# Antibody recognition of a phage tail assembly protein

The target is a phage tail assembly protein from Hyphomicrobiales.

Target sequence: MTKTPAPAGEEKPRSIVVPLEFPIEVTIEGEGSPRSYNQLTIRRMKARDSYIAEDEGSKVKAGYRMFAALAGVPLAVIEELDTVDVAAVGEAVATMMGKRLTDLMGEMDKPRAVTGATS

Starting antibody Fv, numbered sequentially along each chain: VH: EVQLVESGGGVVQPGGSLRLSCVASGFDFSKSDFNWVRQAPGKGLEWVAFVNKDGSEKYYAESVRGRFTISRDDSKNTVFLQMDSLRPEDTAIYYCAKSSKIKIPRRTFTILAHWGQGTLVTVSS VL: QSALTQPASVSGSPGQSITISCTGTTSIIGRHGYVSWYQQHPGKAPKAIIFDKLPANSGISNRFSGSKFGNTASLTISGLQAEDEADYYCAALINGAIWLFGGGTKVTVL

Structure prediction before any mutation:
Amino acid sequence: MTKTPAPAGEEKPRSIVVPLEFPIEVTIEGEGSPRSYNQLTIRRMKARDSYIAEDEGSKVKAGYRMFAALAGVPLAVIEELDTVDVAAVGEAVATMMGKRLTDLMGEMDKPRAVTGATS
Amino acid sequence: EVQLVESGGGVVQPGGSLRLSCVASGFDFSKSDFNWVRQAPGKGLEWVAFVNKDGSEKYYAESVRGRFTISRDDSKNTVFLQMDSLRPEDTAIYYCAKSSKIKIPRRTFTILAHWGQGTLVTVSS
Amino acid sequence: QSALTQPASVSGSPGQSITISCTGTTSIIGRHGYVSWYQQHPGKAPKAIIFDKLPANSGISNRFSGSKFGNTASLTISGLQAEDEADYYCAALINGAIWLFGGGTKVTVL
């Protein structure tokens, strides 16, 4: 059986560097220097990553969990980003996903009345 | 350099008492929270007790509640664990562990960043 | 039983990657819980390795990485080396004060 690689679409770099307009400093007590996130490097999405937010009921939180996973940072780092920087990360993640994955996320946005209630 | 040195372990009979000490150096003791964590021979880690920086909050594992008392003496940079009514299942290496804070702008998280080498308590008849 | 469930043992050959799982409930690990990982060599005290995806200090090898999916946190050791042979514990902090440890996983390097 031959594995089919992710469909080619737009240009698909191995990673995308997202400079942060408002860097995040992380300090660990007892370490001499803080860790500064002046940029985030967004890796290519792997098939396993599709499970990251499977159980997350909030669409926003599901997105942030994906961002954290692809950037290799704790969720709290994403949650503390300025909204300008979150948007830039979101664009980079969309680029790494390609059209097929973007279409899947569109389908996941559709309401599903599993318990019978709709808004 | 952060150092935690436990002492006071030994062999006691069931029903006996021991007082463990953890002497700390290399950091601001008065701003730190401390834990005791134990490990029975051949077993995993079990959290035992917690004391916060000003001593106002103390918590205990259910298995030791009412028998053990954690305390701190900031003038001696020392954390204590008074162990009363000891049982054979309290036999373990007892570690003192210092929390370290991780700050991600307005969020604070905690790890057990520094551990002593432990002191052995054996409860046997 | 520990509130955090780990496999009793995991083995691998030098150079391989291995993964240690740590499964809890939604209230312990879930979407807002964070897990830290501790390494313990025989006869030694535990040593903090990872908080979620962050190394615990500057001396921690970049071969250690963390992930979380649902109620399961995982520690991955890439490029397995003989010195990685140790016991590994996951832990979660509850209500700012109470630590819950997994049962531990013995890693054997074949």
């Amino acid at each position: 059986m031959t594995k089919t690689p992710a469909p080619a679409g737009e240009e698909k770099p191995r990673s995308i560097v997202v400079p942060l307009e408002f860097p995040i400093e992380v300090t660990i007590e007892g370490e001499g220097s803080p860790r500064s996130y002046n940029q985030l490097t967004i890796r290519r999405m792997k098939a396993r990553d599709s499970y990251i937010a499977e159980d997350e009921g909030s669409k926003v939180k599901a997105g942030y969990r994906m961002f954290a996973a692809l950037a290799g940072v704790p969720l709290a780092v994403i949650e503390e980003l300025d909204t300008v920087d979150v948007a830039a990360v979101g664009e980079a993640v969309a680029t790494m996903m390609g059209k097929r994955l973007t279409d899947l996320m569109g389908e996941m946005d559709k309401p599903r009345a599993v318990t019978g209630a709709t808004s | 350099e952060v150092q935690l040195v436990e002492s006071g372990g030994g062999v006691v009979q069931p029903g006996g008492s021991l007082r463990l000490s953890c002497v700390a150096s290399g950091f601001d003791f008065s701003k730190s929270d401390f834990n005791w964590v134990r490990q029975a021979p051949g077993k995993g880690l079990e959290w035992v007790a917690f004391v916060n920086k000003d001593g106002s909050e103390k918590y205990y594992a259910e298995s030791v509640r009412g028998r053990f008392t954690i305390s701190r003496d900031d003038s001696k940079n020392t954390v204590f664990l008074q162990m009363d009514s000891l049982r054979p299942e309290d036999t373990a290496i007892y570690y003192c562990a210092k929390s370290s804070k991780i700050k991600i702008p307005r969020r604070t998280f905690t790890i057990l960043a520094h551990w002593g080498q432990g002191t052995l308590v054996t409860v046997s008849s | 039983q520990s509130a955090l469930t780990q496999p009793a043992s995991v083995s691998g050959s030098p150079g391989q990657s291995i993964t240690i799982s740590c499964t809890g409930t939604t209230s312990i690990i879930g979407r807002h819980g964070y897990v830290s990982w501790y390494q313990q060599h025989p006869g030694k005290a535990p040593k903090a390795i990872i908080f979620d995806k962050l190394p615990a200090n500057s001396g921690i090898s970049n071969r250690f990485s963390g992930s979380k999916f649902g109620n399961t946190a995982s520690l991955t050791i890439s490029g397995l080396q003989a010195e990685d042979e140790a016991d590994y514990y996951c832990a979660a902090l509850i209500n700012g004060a109470i630590w819950l440890f997994g049962g531990g996983t013995k890693v054997t390097v074949l």

All structures and binding effects described here are computed, not measured.

## 1. Heavy-chain R107

The first mutant models R to Q at heavy-chain position 107, which appears to impair binding. In CDR-H3, R107 forms a salt bridge with target E79. Glutamine can hydrogen-bond but has no charge, so losing that attraction may explain the decline. The mutant cannot be placed reliably on the target, and the starting design stays.

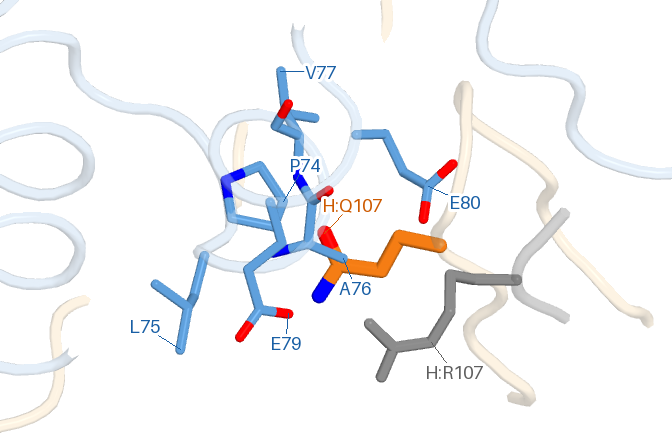
Heavy-chain R to Q at position 107, overlaid on the earlier pose near target A76, E79 and E80, with the old side chain gray, the new one orange and target residues blue. Here and below, any dashes link polar atoms that lie close in one sampled model; some don't hold up in repeat predictions, and the text doesn't count them.

## 2. Heavy-chain K101

Predicted binding with K to R at heavy-chain position 101 worsens sharply. This CDR-H3 lysine hydrogen-bonds to target E29 through its backbone, and the arginine mutant finds no dependable binding mode. Both side chains are positive and offer the same backbone groups, so the contacts do not explain the loss. The lysine is retained.

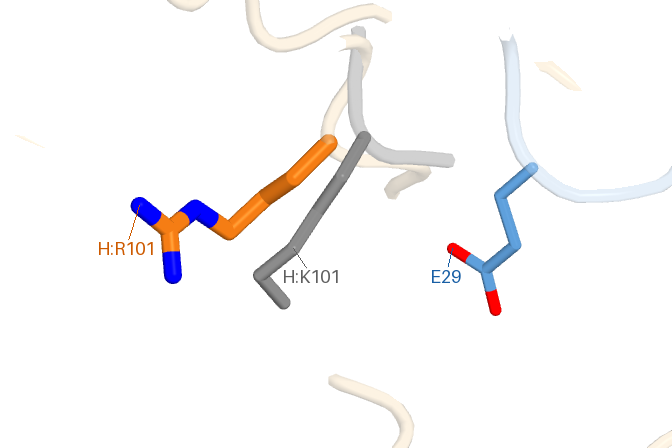
Heavy-chain K to R at position 101, overlaid on the earlier pose beside target E29.

## 3. Heavy-chain K103 and light-chain H32

The binder bearing K to T at heavy-chain position 103 and H to Q at light-chain position 32 is predicted to fall far below the best design so far. K103, in CDR-H3, pairs backbone to backbone with target T27, while H32, in CDR-L1, only grazes target K61. Removing a positive charge near an acidic strand could be costly, but the mutant's placement is uncertain and the mutations cannot be judged separately. Neither is kept.

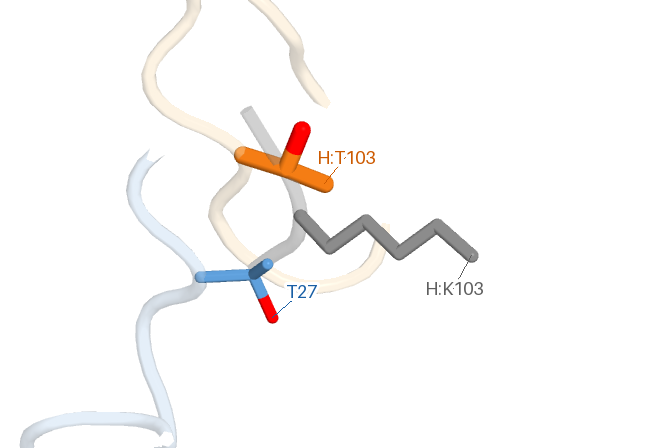
Heavy-chain K to T at position 103, with target T27.

## 4. Light-chain R31

Grafting N in place of R at light-chain position 31 onto the best design so far loosens its predicted grip. R31, in CDR-L1, lies against target R65. Arginines can stack despite their like charges, and the shorter asparagine may give up that contact. No trustworthy complex emerges to check this, and R31 stays.

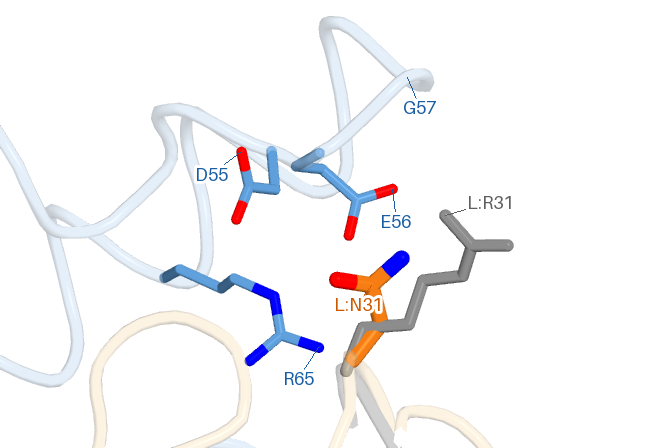
Light-chain R to N at position 31, overlaid on the earlier pose near target D55, E56 and R65.

## 5. Light-chain A56

The expectation is that A to Y at light-chain position 56 greatly weakens binding. This CDR-L2 alanine just brushes target I28. A large aromatic ring may not fit where a methyl group does, though crowding is only an inference because the mutant has no well-defined position on the target. The mutation is dropped.

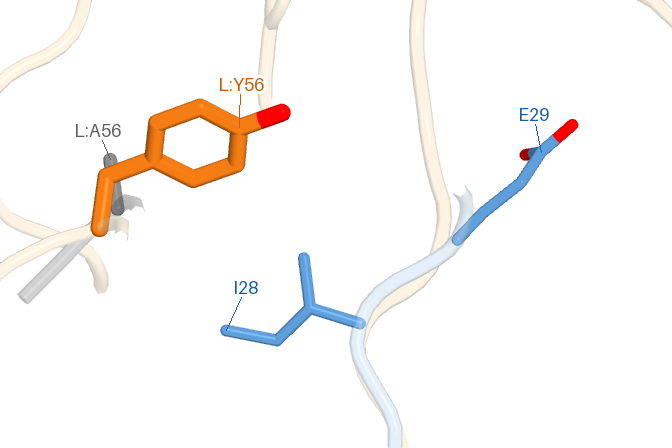
Light-chain A to Y at position 56, overlaid on the earlier pose near target I28 and E29.

## 6. Light-chain G30

Should G to R be made at light-chain position 30, recognition of the target is predicted to improve. The CDR-L1 glycine makes no lasting contact. Arginine rests against target D55 and forms a salt bridge with it, while its backbone hydrogen-bonds to target R65. A long, positive side chain seems to bring an acidic loop within reach. This mutant becomes the best design so far.

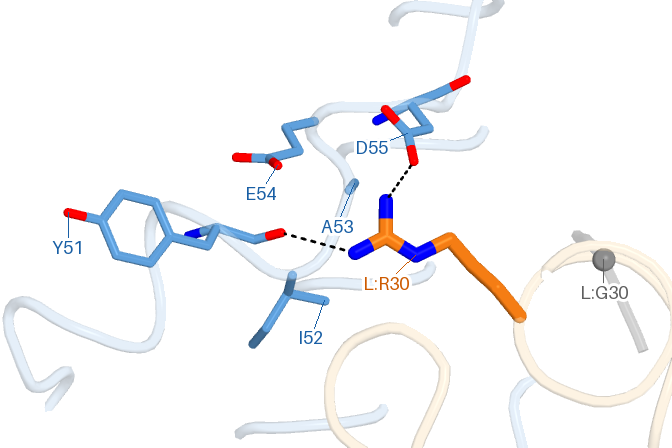
Light-chain G to R at position 30, near target Y51, I52 and D55.

## 7. Heavy-chain P105 and R107

Modeled here are P to T at heavy-chain position 105 and R to Q at heavy-chain position 107, which together appear to enhance binding. Both lie in CDR-H3. P105 sits against target I24 and E80. Threonine gives up I24, keeps E80 and adds a backbone-to-backbone hydrogen bond with target E25, plausibly because it has the amide hydrogen that proline lacks.

Q107 trades the salt bridge with target E79 for hydrogen bonds to E79 and E80, still touches E80 and also meets target A76. The same glutamine lowers predicted binding in mutant 1, so its effect may depend on its surroundings. Neither mutation is tested alone in this background, and both are carried forward.

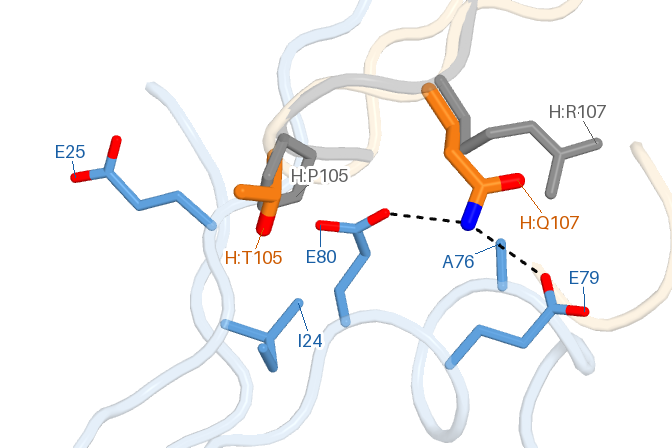
Heavy-chain P to T at position 105 and R to Q at position 107, with target I24, E25, A76, E79 and E80.

## 8. Light-chain H32 and N57

Computed binding with H to L at light-chain position 32 and N to P at light-chain position 57 worsens greatly. H32 has no persistent target contact, and N57, in CDR-L2, only skims target E31 and R35. Such faint contacts do not account for a mutant that cannot be positioned with confidence. Proline might distort its loop, or the histidine might support CDR-L1. Both mutations are discarded.

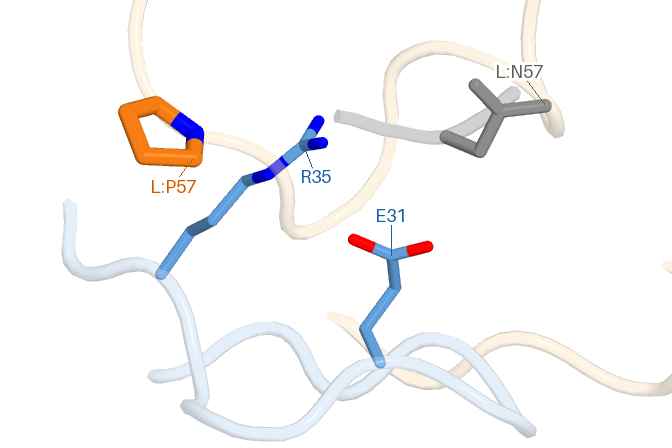
Light-chain N to P at position 57, overlaid on the earlier pose near target E31 and R35.

## 9. Light-chain D52

The binder bearing D to K at light-chain position 52 is predicted to perform far worse than the best design so far. D52, in CDR-L2, rests on target P74, whereas lysine finds no steady partner and the antibody shifts. Heavy-chain K98 moves its salt bridge from target E29 to E31, which heavy-chain S100 also hydrogen-bonds. Heavy-chain K101 loses a backbone hydrogen bond to E29, and heavy-chain I104 leaves P74. A longer side chain of opposite charge apparently unsettles both chains, and the aspartate stays.

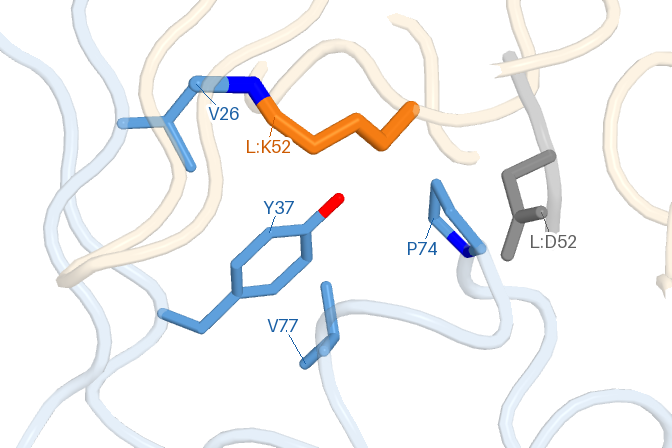
Light-chain D to K at position 52, with the old binder overlaid on the new pose near target V26, Y37, P74 and V77.

## 10. Heavy-chain T105

Grafting G in place of T at heavy-chain position 105 onto the best design so far improves its predicted grip. Glycine gives up threonine's contact with target E80 but preserves the backbone pairing with target E25. Next door, heavy-chain R106 gains a backbone hydrogen bond to E80. This position seems to matter chiefly for its backbone, and glycine's flexibility may let CDR-H3 settle more closely. The mutation is adopted.

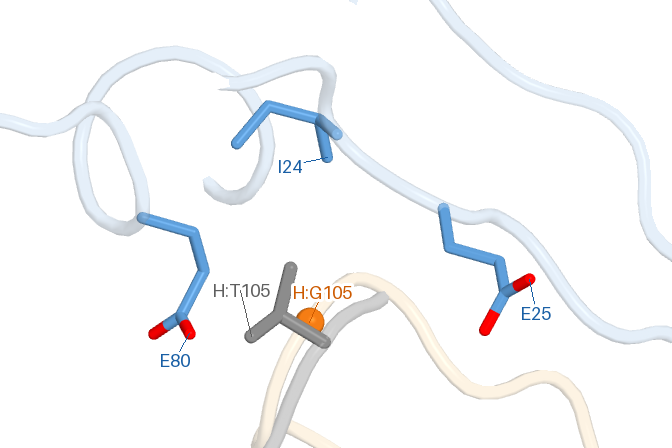
Heavy-chain T to G at position 105, with target I24, E25 and E80.

## 11. Light-chain N57

The expectation is that N to S at light-chain position 57 leaves binding about the same. Both small polar residues make only glancing contact with target I28, E31 and R35, so there is probably little to gain or lose. Tolerance of serine does not establish tolerance of the proline in mutant 8. The asparagine remains.

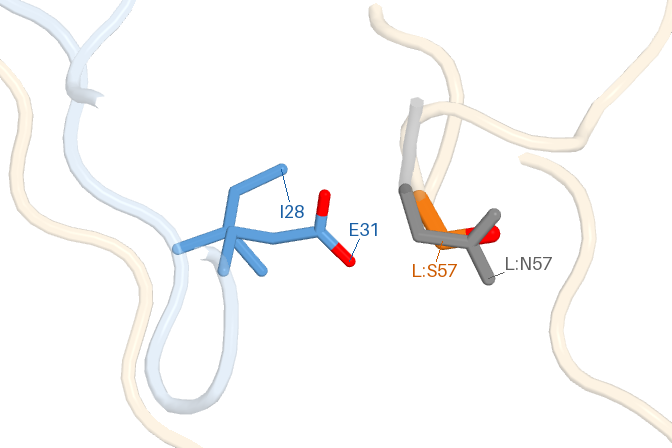
Light-chain N to S at position 57, near target I28 and E31.

## 12. Light-chain R31

Should R to N be made at light-chain position 31 in the current design, predicted recognition continues essentially unaltered. Here R31 lies against target D55, forming a salt bridge and a hydrogen bond to its backbone, but also sits close to the like charge of target R65. Asparagine exchanges all this for a hydrogen bond to R65, and light-chain P55 loses its backbone hydrogen bond to target R35.

Relief of repulsion may offset the losses. Light-chain R30, absent in mutant 4, also offers D55 another partner, which could explain why the same mutation is now tolerated. With no clear gain, R31 is kept.

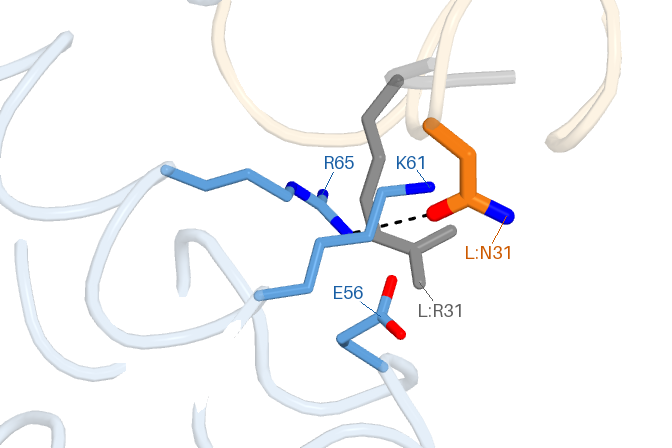
Light-chain R to N at position 31, with the old binder overlaid on the new pose near target E56, K61 and R65.

## 13. Heavy-chain K101 and I104

This mutant models K to H at heavy-chain position 101 and I to H at heavy-chain position 104, which together appear to impair binding severely. K101 normally hydrogen-bonds to target E29, and I104 nestles among target V26, P74, A76 and V77. Neither histidine holds a contact, and the antibody binds in a different arrangement. A polar ring probably suits that hydrophobic patch poorly, but mutant 2 shows that position 101 is sensitive too. Neither mutation can be singled out, and neither is kept.

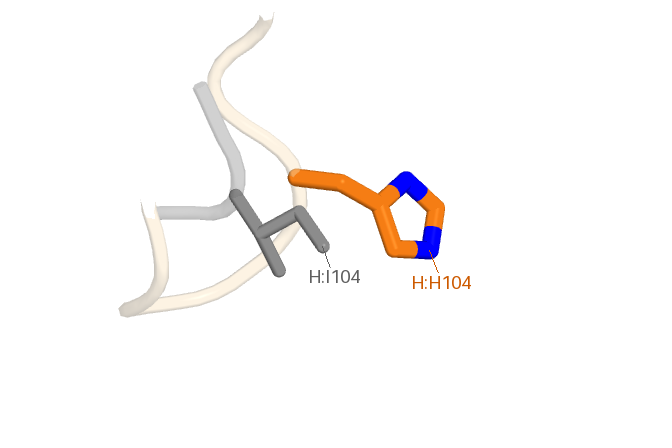
Heavy-chain I to H at position 104, with the old binder overlaid on the new pose and no target residue close enough to draw.

## 14. Light-chain P55

Modeled binding with P to W at light-chain position 55 worsens sharply. The backbone of this CDR-L2 proline hydrogen-bonds to target R35, which tryptophan hardly reaches. The antibody shifts, again losing the heavy-chain K98 salt bridge and a K101 hydrogen bond to target E29, along with light-chain R31's bond to the target D55 backbone. Heavy-chain K98 and S100 engage target E31, and heavy-chain D28 pairs with the target G30 backbone, evidently without compensating. Added bulk or lost loop rigidity may be responsible. The proline stays.

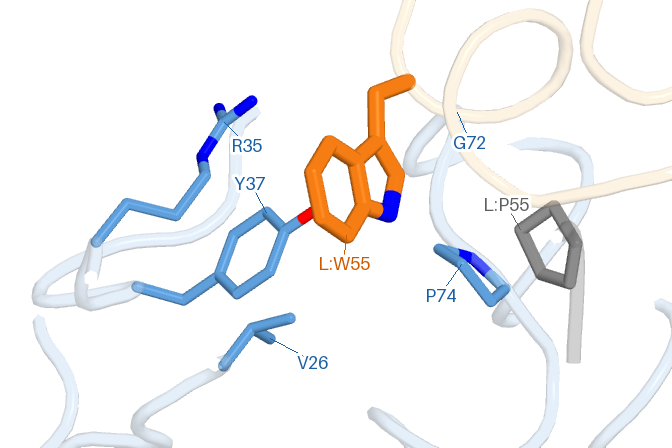
Light-chain P to W at position 55, with the old binder overlaid on the new pose near target R35, Y37 and P74.

## The final design and what the target favors

The best design overall is mutant 10. Relative to the start, it carries G to R at light-chain position 30, P to G at heavy-chain position 105 and R to Q at heavy-chain position 107. It is predicted to bind far better, through a confidently modeled interface.

Final sequence: VH: EVQLVESGGGVVQPGGSLRLSCVASGFDFSKSDFNWVRQAPGKGLEWVAFVNKDGSEKYYAESVRGRFTISRDDSKNTVFLQMDSLRPEDTAIYYCAKSSKIKIGRQTFTILAHWGQGTLVTVSS VL: QSALTQPASVSGSPGQSITISCTGTTSIIRRHGYVSWYQQHPGKAPKAIIFDKLPANSGISNRFSGSKFGNTASLTISGLQAEDEADYYCAALINGAIWLFGGGTKVTVL

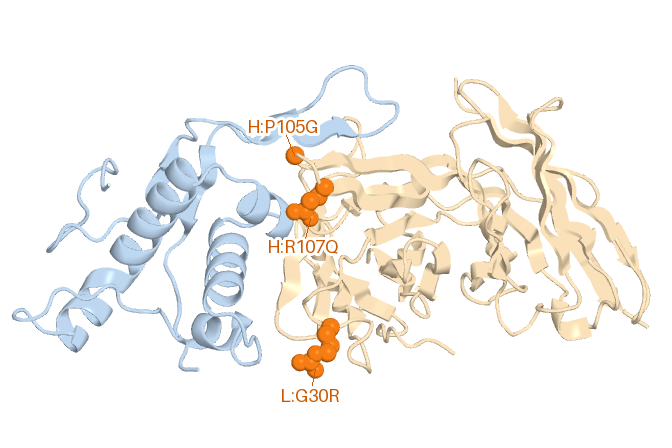
The final complex, with the target pale blue, the binder pale orange and side chains that differ from the start shown as orange spheres.

The predictions favor a CDR-H3 that runs along the target's strand, with the backbones of heavy-chain K101, K103 and G105 pairing with target E29, T27 and E25. Lysine is preferred over arginine at 101, and glycine does best of the residues tried at 105. Hydrophobic heavy-chain I102, I104 and F109 cover target I28, V26, P74, A76 and V77.

Positive side chains are favored where they reach a target carboxylate: heavy-chain K98 at E29, heavy-chain R106 at E80 and light-chain R30 at D55. Neutral hydrogen bonders can serve nearby, as heavy-chain Q107 does at target E79 and E80 once proline 105 is gone. Light-chain Y34, D52, K53 and L54 gather around target P74, and light-chain framework F69 lies against target R48, Y51 and I52.

Light-chain position 57 tolerates serine, and light-chain position 31 tolerates asparagine in the final background. The predictions argue against large aromatics at light-chain positions 55 and 56 and against lysine at light-chain position 52. Less certainly, since these changes appear only in pairs, they also discourage replacing heavy-chain K103, heavy-chain I104 or light-chain H32, or putting proline at light-chain position 57.